# Reshaping a minibinder against a Streptomyces immunity protein

The target is immunity protein 50 of a polymorphic toxin system from Streptomyces, or possibly one domain of it.

Target sequence: MQYKYRFMKGGVGLAADLSAHTEESESTPSTAVQIYQRLHVRLPTGHIYWKDAAWLSYGLSLHATELSPVDEGHLLVVVDSFTYPGADYRSEVAALAIDGWVHQSLNTPPCGISVSFDRSHRQFRFDWGPGMVPFNDDLPG

Starting binder sequence: SDEEEVKEILKYIEQVEKKIKELIEEIKENPEGAEEKIKKIGPLISILKILYIFYDIELKKIQQ

Structure prediction before any mutation:
Amino acid sequence: MQYKYRFMKGGVGLAADLSAHTEESESTPSTAVQIYQRLHVRLPTGHIYWKDAAWLSYGLSLHATELSPVDEGHLLVVVDSFTYPGADYRSEVAALAIDGWVHQSLNTPPCGISVSFDRSHRQFRFDWGPGMVPFNDDLPG
Amino acid sequence: SDEEEVKEILKYIEQVEKKIKELIEEIKENPEGAEEKIKKIGPLISILKILYIFYDIELKKIQQ
Repeated sequence: MQYKYRFMKGGVGLAADLSAHTEESESTPSTAVQIYQRLHVRLPTGHIYWKDAAWLSYGLSLHATELSPVDEGHLLVVVDSFTYPGADYRSEVAALAIDGWVHQSLNTPPCGISVSFDRSHRQFRFDWGPGMVPFNDDLPG
Repeated sequence: SDEEEVKEILKYIEQVEKKIKELIEEIKENPEGAEEKIKKIGPLISILKILYIFYDIELKKIQQ
């Protein structure tokens, strides 16, 4: 399933395309990263920038308690591709894209993350809802 | 360069680790608010796992 993230405000924008699917298994998936309990992610490590991968994992983890199987089995989110234009992108958008993908594909409620544009400082502002910002990235990605 | 990439990833690892340590100390100081803070640690651990995976990948490029 593909999710196309778009944010447009006053002539500025952010965009990214996420393609992903789910797999279920009886045992812990190989070549995957455990996000929480029985929820895992598999990233295309040969075809993804590390900062994008980090933000994808973060965005998925904000849904972890709703998505993780409780008693039996495992849920694996397989990221098939993550692409974006050469402009109109910040790595934080990866978290917003996977949040939207989870809502669309797995029918979970949004977790309260959002983006706005601060016209006074000409910068995007990200609100991580219940999450804590993981690091201060003051450089364009 | 691969060396600059390794340094960049390590910088991010250190920031995430610092935030996790700060949350743990806050839990110790104020146990009544612990549940909310514990929920914040999970996503930080998830991003940290990814950073370490890529750190190892980039380090191996320097070694070979």

All structures and binding outcomes here are computed predictions, not laboratory measurements.

## Both helices against the target

Q: The binder's Lys19 lies along target Met132 to Phe135, Ser46 hydrogen-bonds to Ile35 and Ser57, and Leu51 touches Trp50. What follows from Lys19 to Phe, Ser46 to Met and Leu51 to Ile?

A: The mutant ranks lower, so the starting design remains the template, the best design so far. Ile51 adds contact with target Phe135, but Phe19 loses it. Met46 replaces hydrogen bonds with packing, which may contribute to the decline.

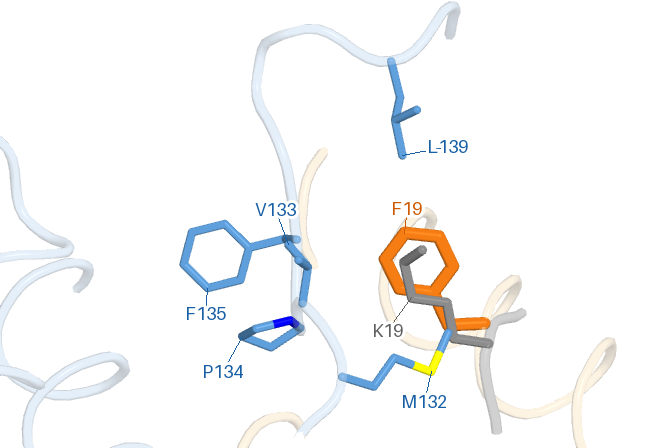
Lys19 to Phe beside target Met132 to Phe135, with the old side chain gray, the new one orange and target residues blue. Dashes in these pictures mark polar contacts in a single prediction; only those that persist from model to model count as bonds in the text.

Q: Binder Leu23 rests on target Met132, and Leu44 on Pro134. How do Leu23 to Met and Leu44 to Glu fare?

A: The modelled interface deteriorates sharply. Met23 keeps its partner, whereas Glu44 only grazes the target's Met132 to Pro134 loop. A charged carboxylate probably suits this nonpolar surface poorly.

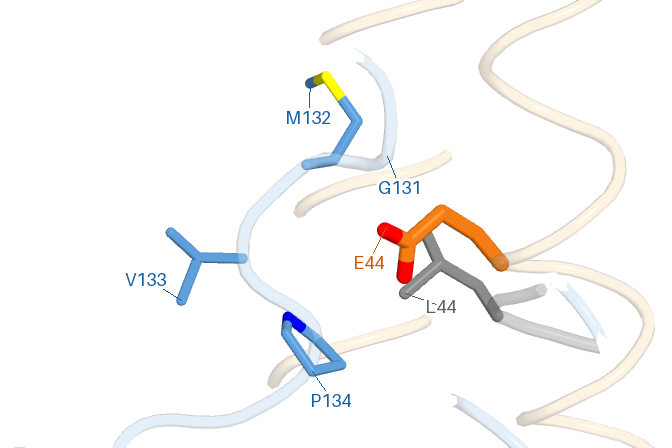
Leu44 to Glu near target Met132, Val133 and Pro134.

Q: Binder Tyr12 touches target Trp50 and Phe135 and hydrogen-bonds to Lys51 and Asp137. Pro43 meets Tyr58, Ser61 and Leu62, while Ile47 contacts Ala54, Tyr58, Pro134 and Phe135. What about Tyr12 to Met, Pro43 to Gln and Ile47 to Gly?

A: This mutant ranks far lower. Met12 lacks the hydrogen bonds, Gln43 misses target Leu62, and Gly47 hardly reaches anything. Glycine is a likely liability because it leaves a hydrophobic gap and tends to destabilize helices.

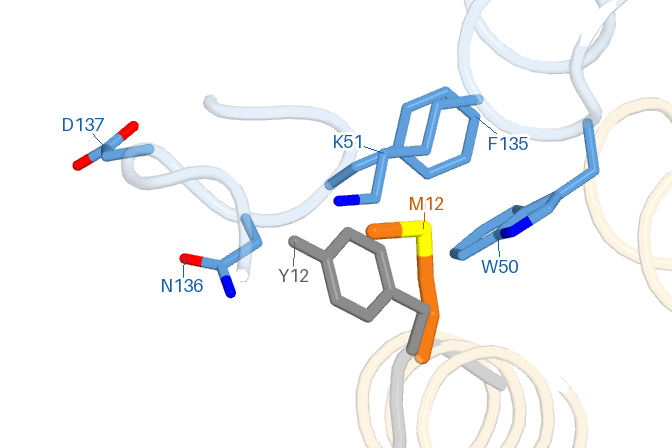
Tyr12 to Met among target Trp50, Lys51, Phe135 and Asp137.

Q: Binder Ile50 sits among target Val33, Leu43, Ala53, Ala54 and Ser57. Pro43 lies against the target's Tyr58 helix, and Leu51 against Trp50. What comes of Pro43 to Ser, Ile50 to Met and Leu51 to Phe?

A: The modelled interface deteriorates greatly. Ser43 leaves that helix, and Met50 retains only target Ala53 and Ala54. Phe51 gains Ala54 and Phe135, but its ring may shift the neighboring packing.

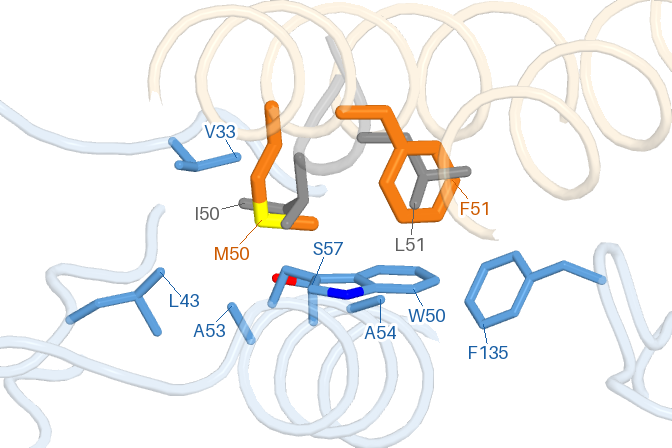
Ile50 to Met and Leu51 to Phe near target Trp50, Ala53, Ala54 and Phe135.

Q: Binder Leu44 covers target Pro134, Leu51 touches Trp50, and Lys49 lies on Val33 while hydrogen-bonding to the Gln34 backbone. Where do Leu44 to Ile, Lys49 to Ser and Leu51 to Ala lead?

A: They rank much lower. Ile44 meets target Met132 instead of Pro134, and neither Ser49 nor Ala51 holds a steady contact. These small side chains probably cannot span the gap.

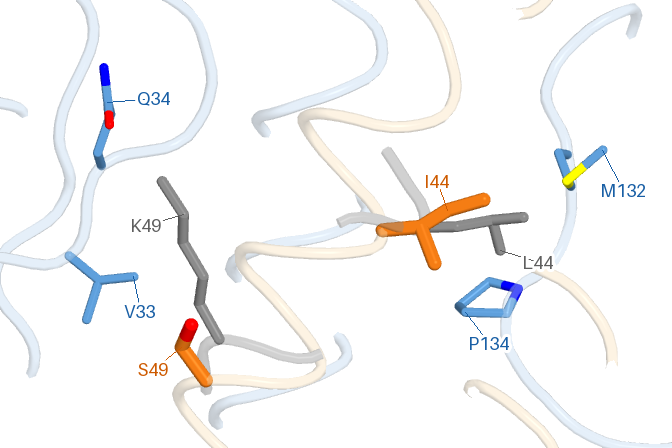
Leu44 to Ile and Lys49 to Ser near target Val33, Gln34, Met132 and Pro134.

Q: Binder Lys40 touches target Met132, Ile50 fills the site beside Ala53, and Leu51 meets Trp50. What happens with Lys40 to Ile, Ile50 to Met and Leu51 to Val?

A: The ranking holds about level, and the template stays. Ile40 contacts target Gly131 and Val133, and Val51 keeps Trp50. Met50 now reaches Val33 and Leu43 as well as the alanines, suggesting that its fit depends on its neighbors.

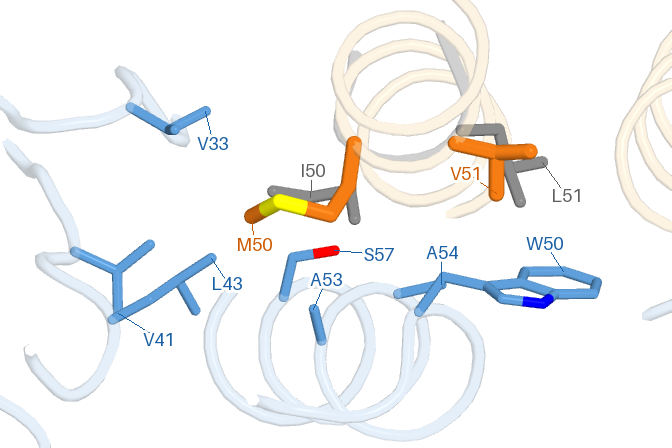
Ile50 to Met and Leu51 to Val near target Val33, Leu43, Trp50 and Ala54.

## The first helix beside target Trp50

Q: Binder Lys11 has no steady contact, while Tyr12 lies against target Trp50 and Phe135 and bonds to Lys51 and Asp137. What do Lys11 to Ser and Tyr12 to Ala do?

A: The modelled interface improves, and both substitutions enter the template. Ser11 only brushes target Leu139, and Ala12 keeps Trp50 and Phe135 without the hydrogen bonds. The contacts do not explain the gain, though a small helix-favoring residue may sit more comfortably against those rings.

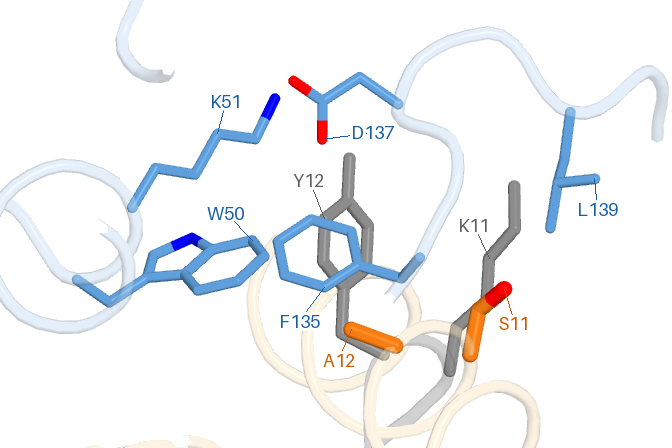
Tyr12 to Ala and Lys11 to Ser near target Trp50, Phe135 and Leu139.

Q: Binder Glu8 now just grazes target Tyr49 and Trp50, and Pro43 still meets Tyr58, Ser61 and Leu62. How does the template respond to Glu8 to Gln and Pro43 to His?

A: The mutant ranks lower. Gln8 settles against target Trp50, and His43 keeps proline's partners while bonding to the Ser61 backbone. Elsewhere, binder Glu5 loses its packing against Trp50 and Ile53 loses Val33, but no cause is clear.

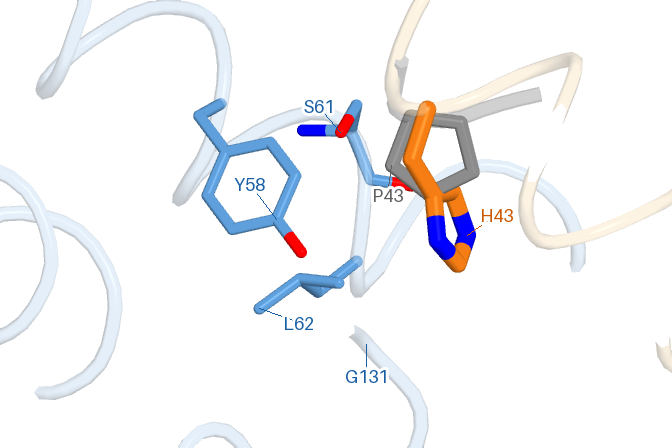
Pro43 to His beside target Tyr58, Ser61 and Leu62.

## The second helix along target Ala53 to Leu62

Q: Binder Glu4 makes no steady contact, Pro43 sits by target Tyr58, and Ser46 bonds to the Ile35 backbone. What results from Glu4 to Met, Pro43 to His and Ser46 to Ala?

A: The modelled interface is essentially unchanged, as is the template. Met4 finds no partner, His43 again bonds to the target's Ser61 backbone, and Ala46 nestles against Ile35. The serine's hydrogen bond appears dispensable in this combination.

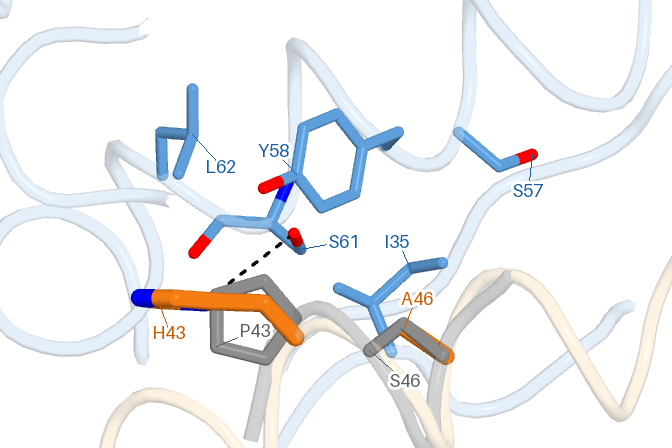
Pro43 to His and Ser46 to Ala near target Ile35, Tyr58 and Ser61.

Q: Binder Ile47 contacts target Ala54, Tyr58, Pro134 and Phe135. Ile50 touches Val33, Ala53, Ala54 and Ser57, and Ile53 touches Val33. What about Ile47 to Val, Ile50 to Thr and Ile53 to Leu?

A: This mutant ranks higher and becomes the template. Val47 gives up only target Ala54, which binder Leu51 picks up, and Leu53 makes little contact. Thr50 keeps both alanines and hydrogen-bonds to target Ser57. Its hydroxyl plausibly suits this partly polar site, although the three substitutions share the credit.

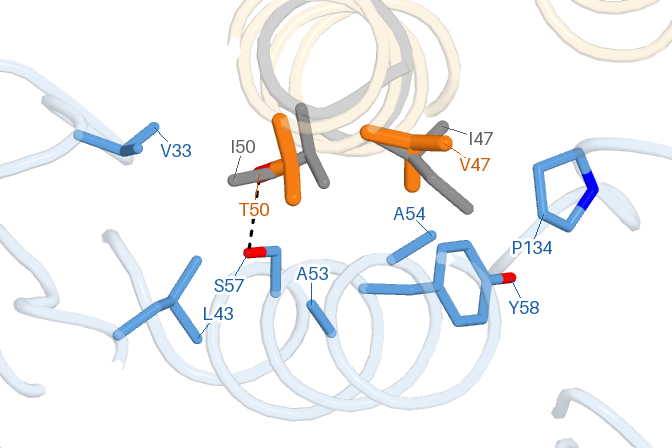
Ile50 to Thr and Ile47 to Val near target Ala54, Ser57, Tyr58 and Pro134.

Q: Binder Pro43 still faces target Tyr58, Ser61 and Leu62, and Ser46 touches and bonds to Ile35. How do Pro43 to His and Ser46 to Ala fare on this template?

A: They rank about the same and are not kept. Both preserve the packing, again suggesting tolerance, though the bond to target Ile35 disappears, as does binder Lys49's bond to the Gln34 backbone.

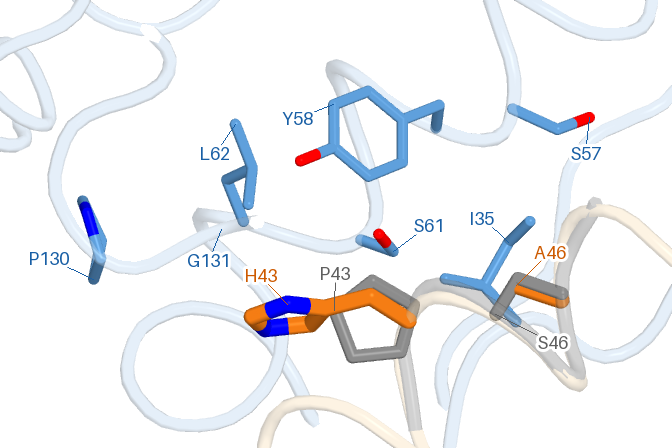
Pro43 to His and Ser46 to Ala beside target Ile35, Tyr58, Ser61 and Leu62.

## The target's C-terminal loop and Val33 strand

Q: Binder Glu8 rests on target Trp50, Lys40 on Met132, and Glu22 has no steady partner. What follows from Glu8 to Gln, Glu22 to Asp and Lys40 to Ile?

A: The ranking barely moves, so the template stands. Gln8 adds target Leu139 and a bond to the Pro140 backbone, Asp22 stays free, and Ile40 keeps Met132. The target's tail may be too mobile to reward new contacts.

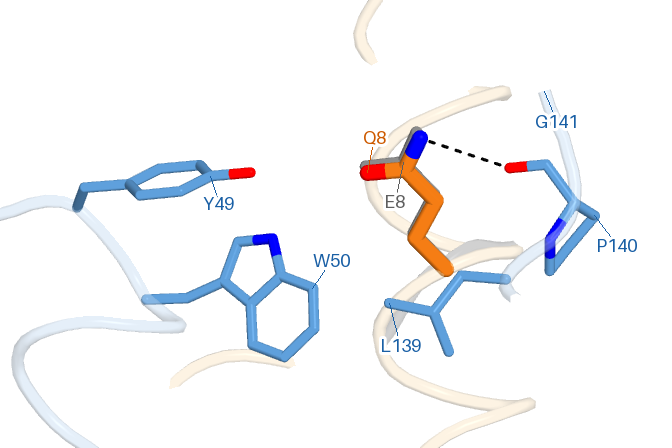
Glu8 to Gln near target Trp50, Leu139 and Pro140.

Q: Binder Gly42 and Ile45 lack steady contacts, while Leu44 covers target Pro134. What happens with Gly42 to Ser, Leu44 to His and Ile45 to Gln?

A: The modelled interface deteriorates. Ser42 skims target Ile35 and Tyr36, and Gln45 stays clear. His44 bonds to the Val33-distant loop at the Val133 backbone but loses its packing on Pro134. The Glu44 and Ile44 mutants also lose that packing, suggesting that leucine's shape matters.

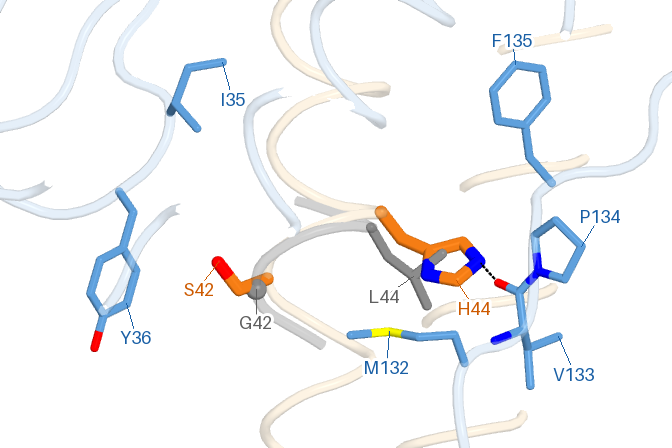
Leu44 to His and Gly42 to Ser near target Ile35, Tyr36, Val133 and Pro134.

Q: Binder Glu8 touches target Trp50, and Lys49 lies on Val33 and bonds to Gln34. What comes of Glu8 to Gln and Lys49 to Arg?

A: The mutant ties roughly with the template, which stays. Gln8 again bonds to target Pro140. Arg49 trades packing on Val33 for Gln34 and keeps the hydrogen bonds, so either long, basic side chain seems to serve.

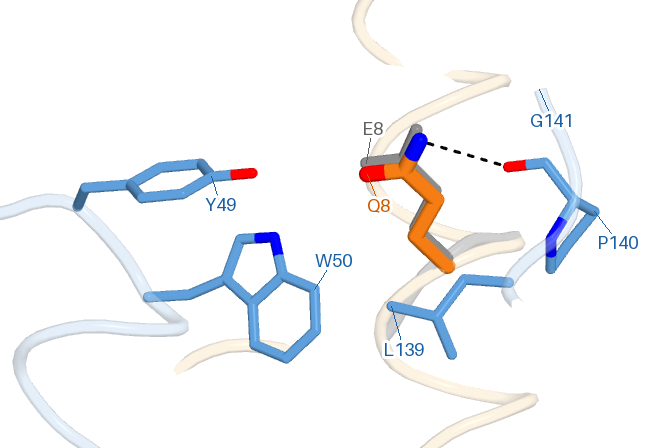
Glu8 to Gln beside target Trp50 and Pro140.

## Across the binding face

Q: Binder Leu23 meets target Met132, Ser46 meets Ile35, and Leu51 meets Trp50 and Ala54. How about Leu23 to Phe, Ser46 to Phe and Leu51 to Tyr?

A: The modelled interface deteriorates severely. Phe23 loses contact, Tyr51 keeps leucine's partners, and Phe46 spreads across target Ile35, Ser57, Tyr58 and Ser61. Binder Ala12 and Gln15 lose target Phe135, suggesting that the added bulk displaces the first helix.

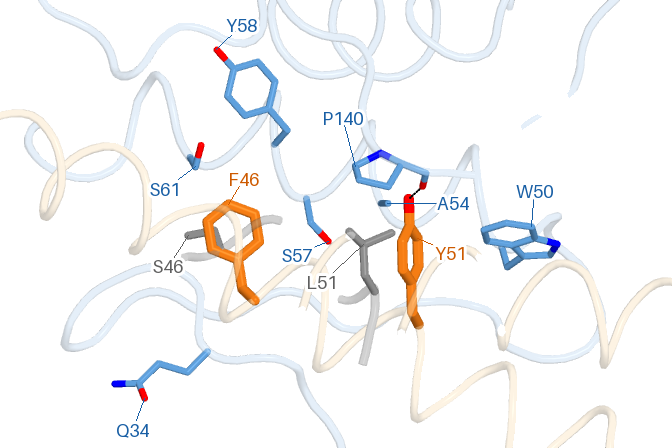
Ser46 to Phe and Leu51 to Tyr near target Trp50, Ala54, Ser57 and Tyr58.

Q: Binder Glu8 lies against target Trp50, while Tyr52 has no steady contact. What do Glu8 to Gln and Tyr52 to Ile bring?

A: The modelled interface is much the same, and neither is adopted. Ile52 stays off the target. Gln8 reaches target Leu139 and Pro140, once more with no apparent benefit.

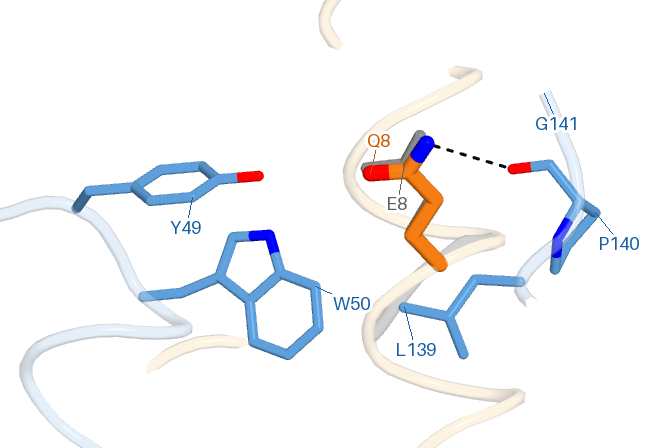
Glu8 to Gln next to target Trp50, Leu139 and Pro140.

Q: Binder Ile9 touches target Trp50, Lys40 touches Met132, and Ser46 bonds to the Ile35 backbone. Where do Ile9 to Gln, Lys40 to Ile and Ser46 to Asp lead?

A: The mutant ranks far lower, and its placement is too uncertain to assign contacts. Ile40 appears in mutants that hold level, so suspicion falls on polar Gln9 beside the tryptophan or charged Asp46 in a confined site.

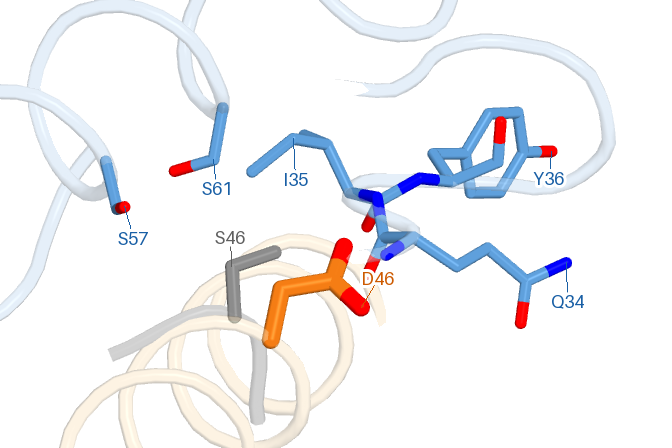
Ser46 to Asp, laid onto the template's pose, near target Ile35 and Ser57.

Q: Binder Pro43 meets target Tyr58, Ser61 and Leu62, and Thr50 touches Ala53 and Ala54 while bonding to Ser57. What results from Pro43 to Arg and Thr50 to Ile?

A: The mutant ranks lower, leaving the template in place. Arg43 bonds to the target's Pro130 backbone but loses Tyr58. Ile50 reaches Val33 and Leu43 but cannot hydrogen-bond to Ser57. This fits a preference for threonine, though arginine could also be responsible.

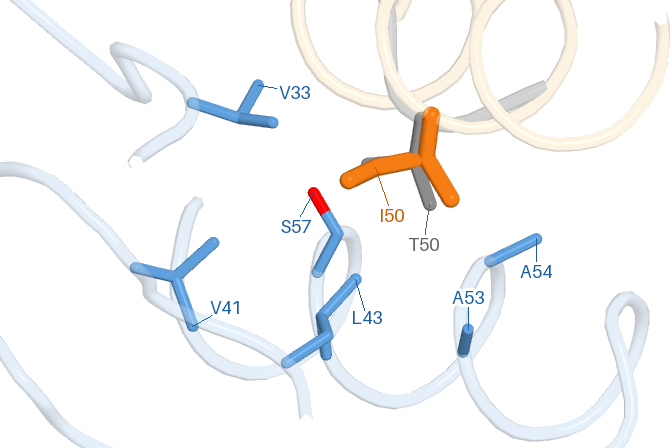
Thr50 to Ile among target Val33, Leu43, Ala53, Ala54 and Ser57.

## The complete interface

The best design carries Lys11 to Ser, Tyr12 to Ala, Ile47 to Val, Ile50 to Thr and Ile53 to Leu. It ranks far higher than the start, with a confidently predicted interface.

Final binder sequence: SDEEEVKEILSAIEQVEKKIKELIEEIKENPEGAEEKIKKIGPLISVLKTLYLFYDIELKKIQQ

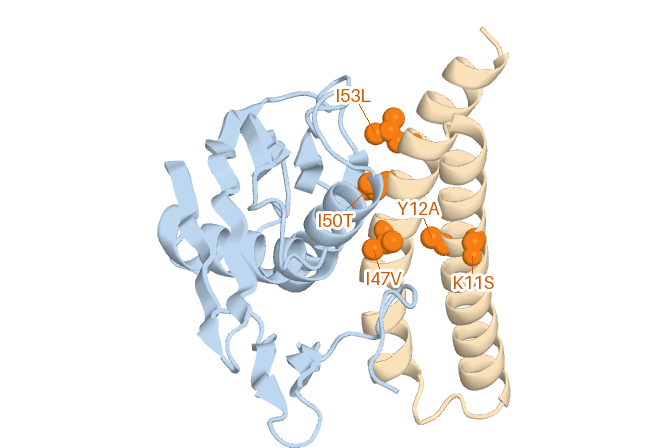
The final complex, with the target pale blue, the binder pale orange and substituted side chains as orange spheres.

The predictions favor compact nonpolar packing around target Trp50, Pro134 and Phe135, supplied by binder Ile9, Ala12, Val16, Leu44, Val47 and Leu51. Binder Lys19 and Leu23 cover target Met132, Pro43 meets Tyr58, and Phe54 rests by Thr45 and Trp50.

They also favor a few well-placed polar groups: binder Thr50 at target Ser57, Gln15 at the Asn136 backbone, and lysine or arginine at position 49 beside Gln34. Binder position 46 does best small, as serine or alanine.

Most substitutions were tried only in combination, so the cautions are inferences. The predictions argue against bulk or charge at binder position 46, replacing Leu44, glycine at 47, and either alanine or aromatic rings at 51.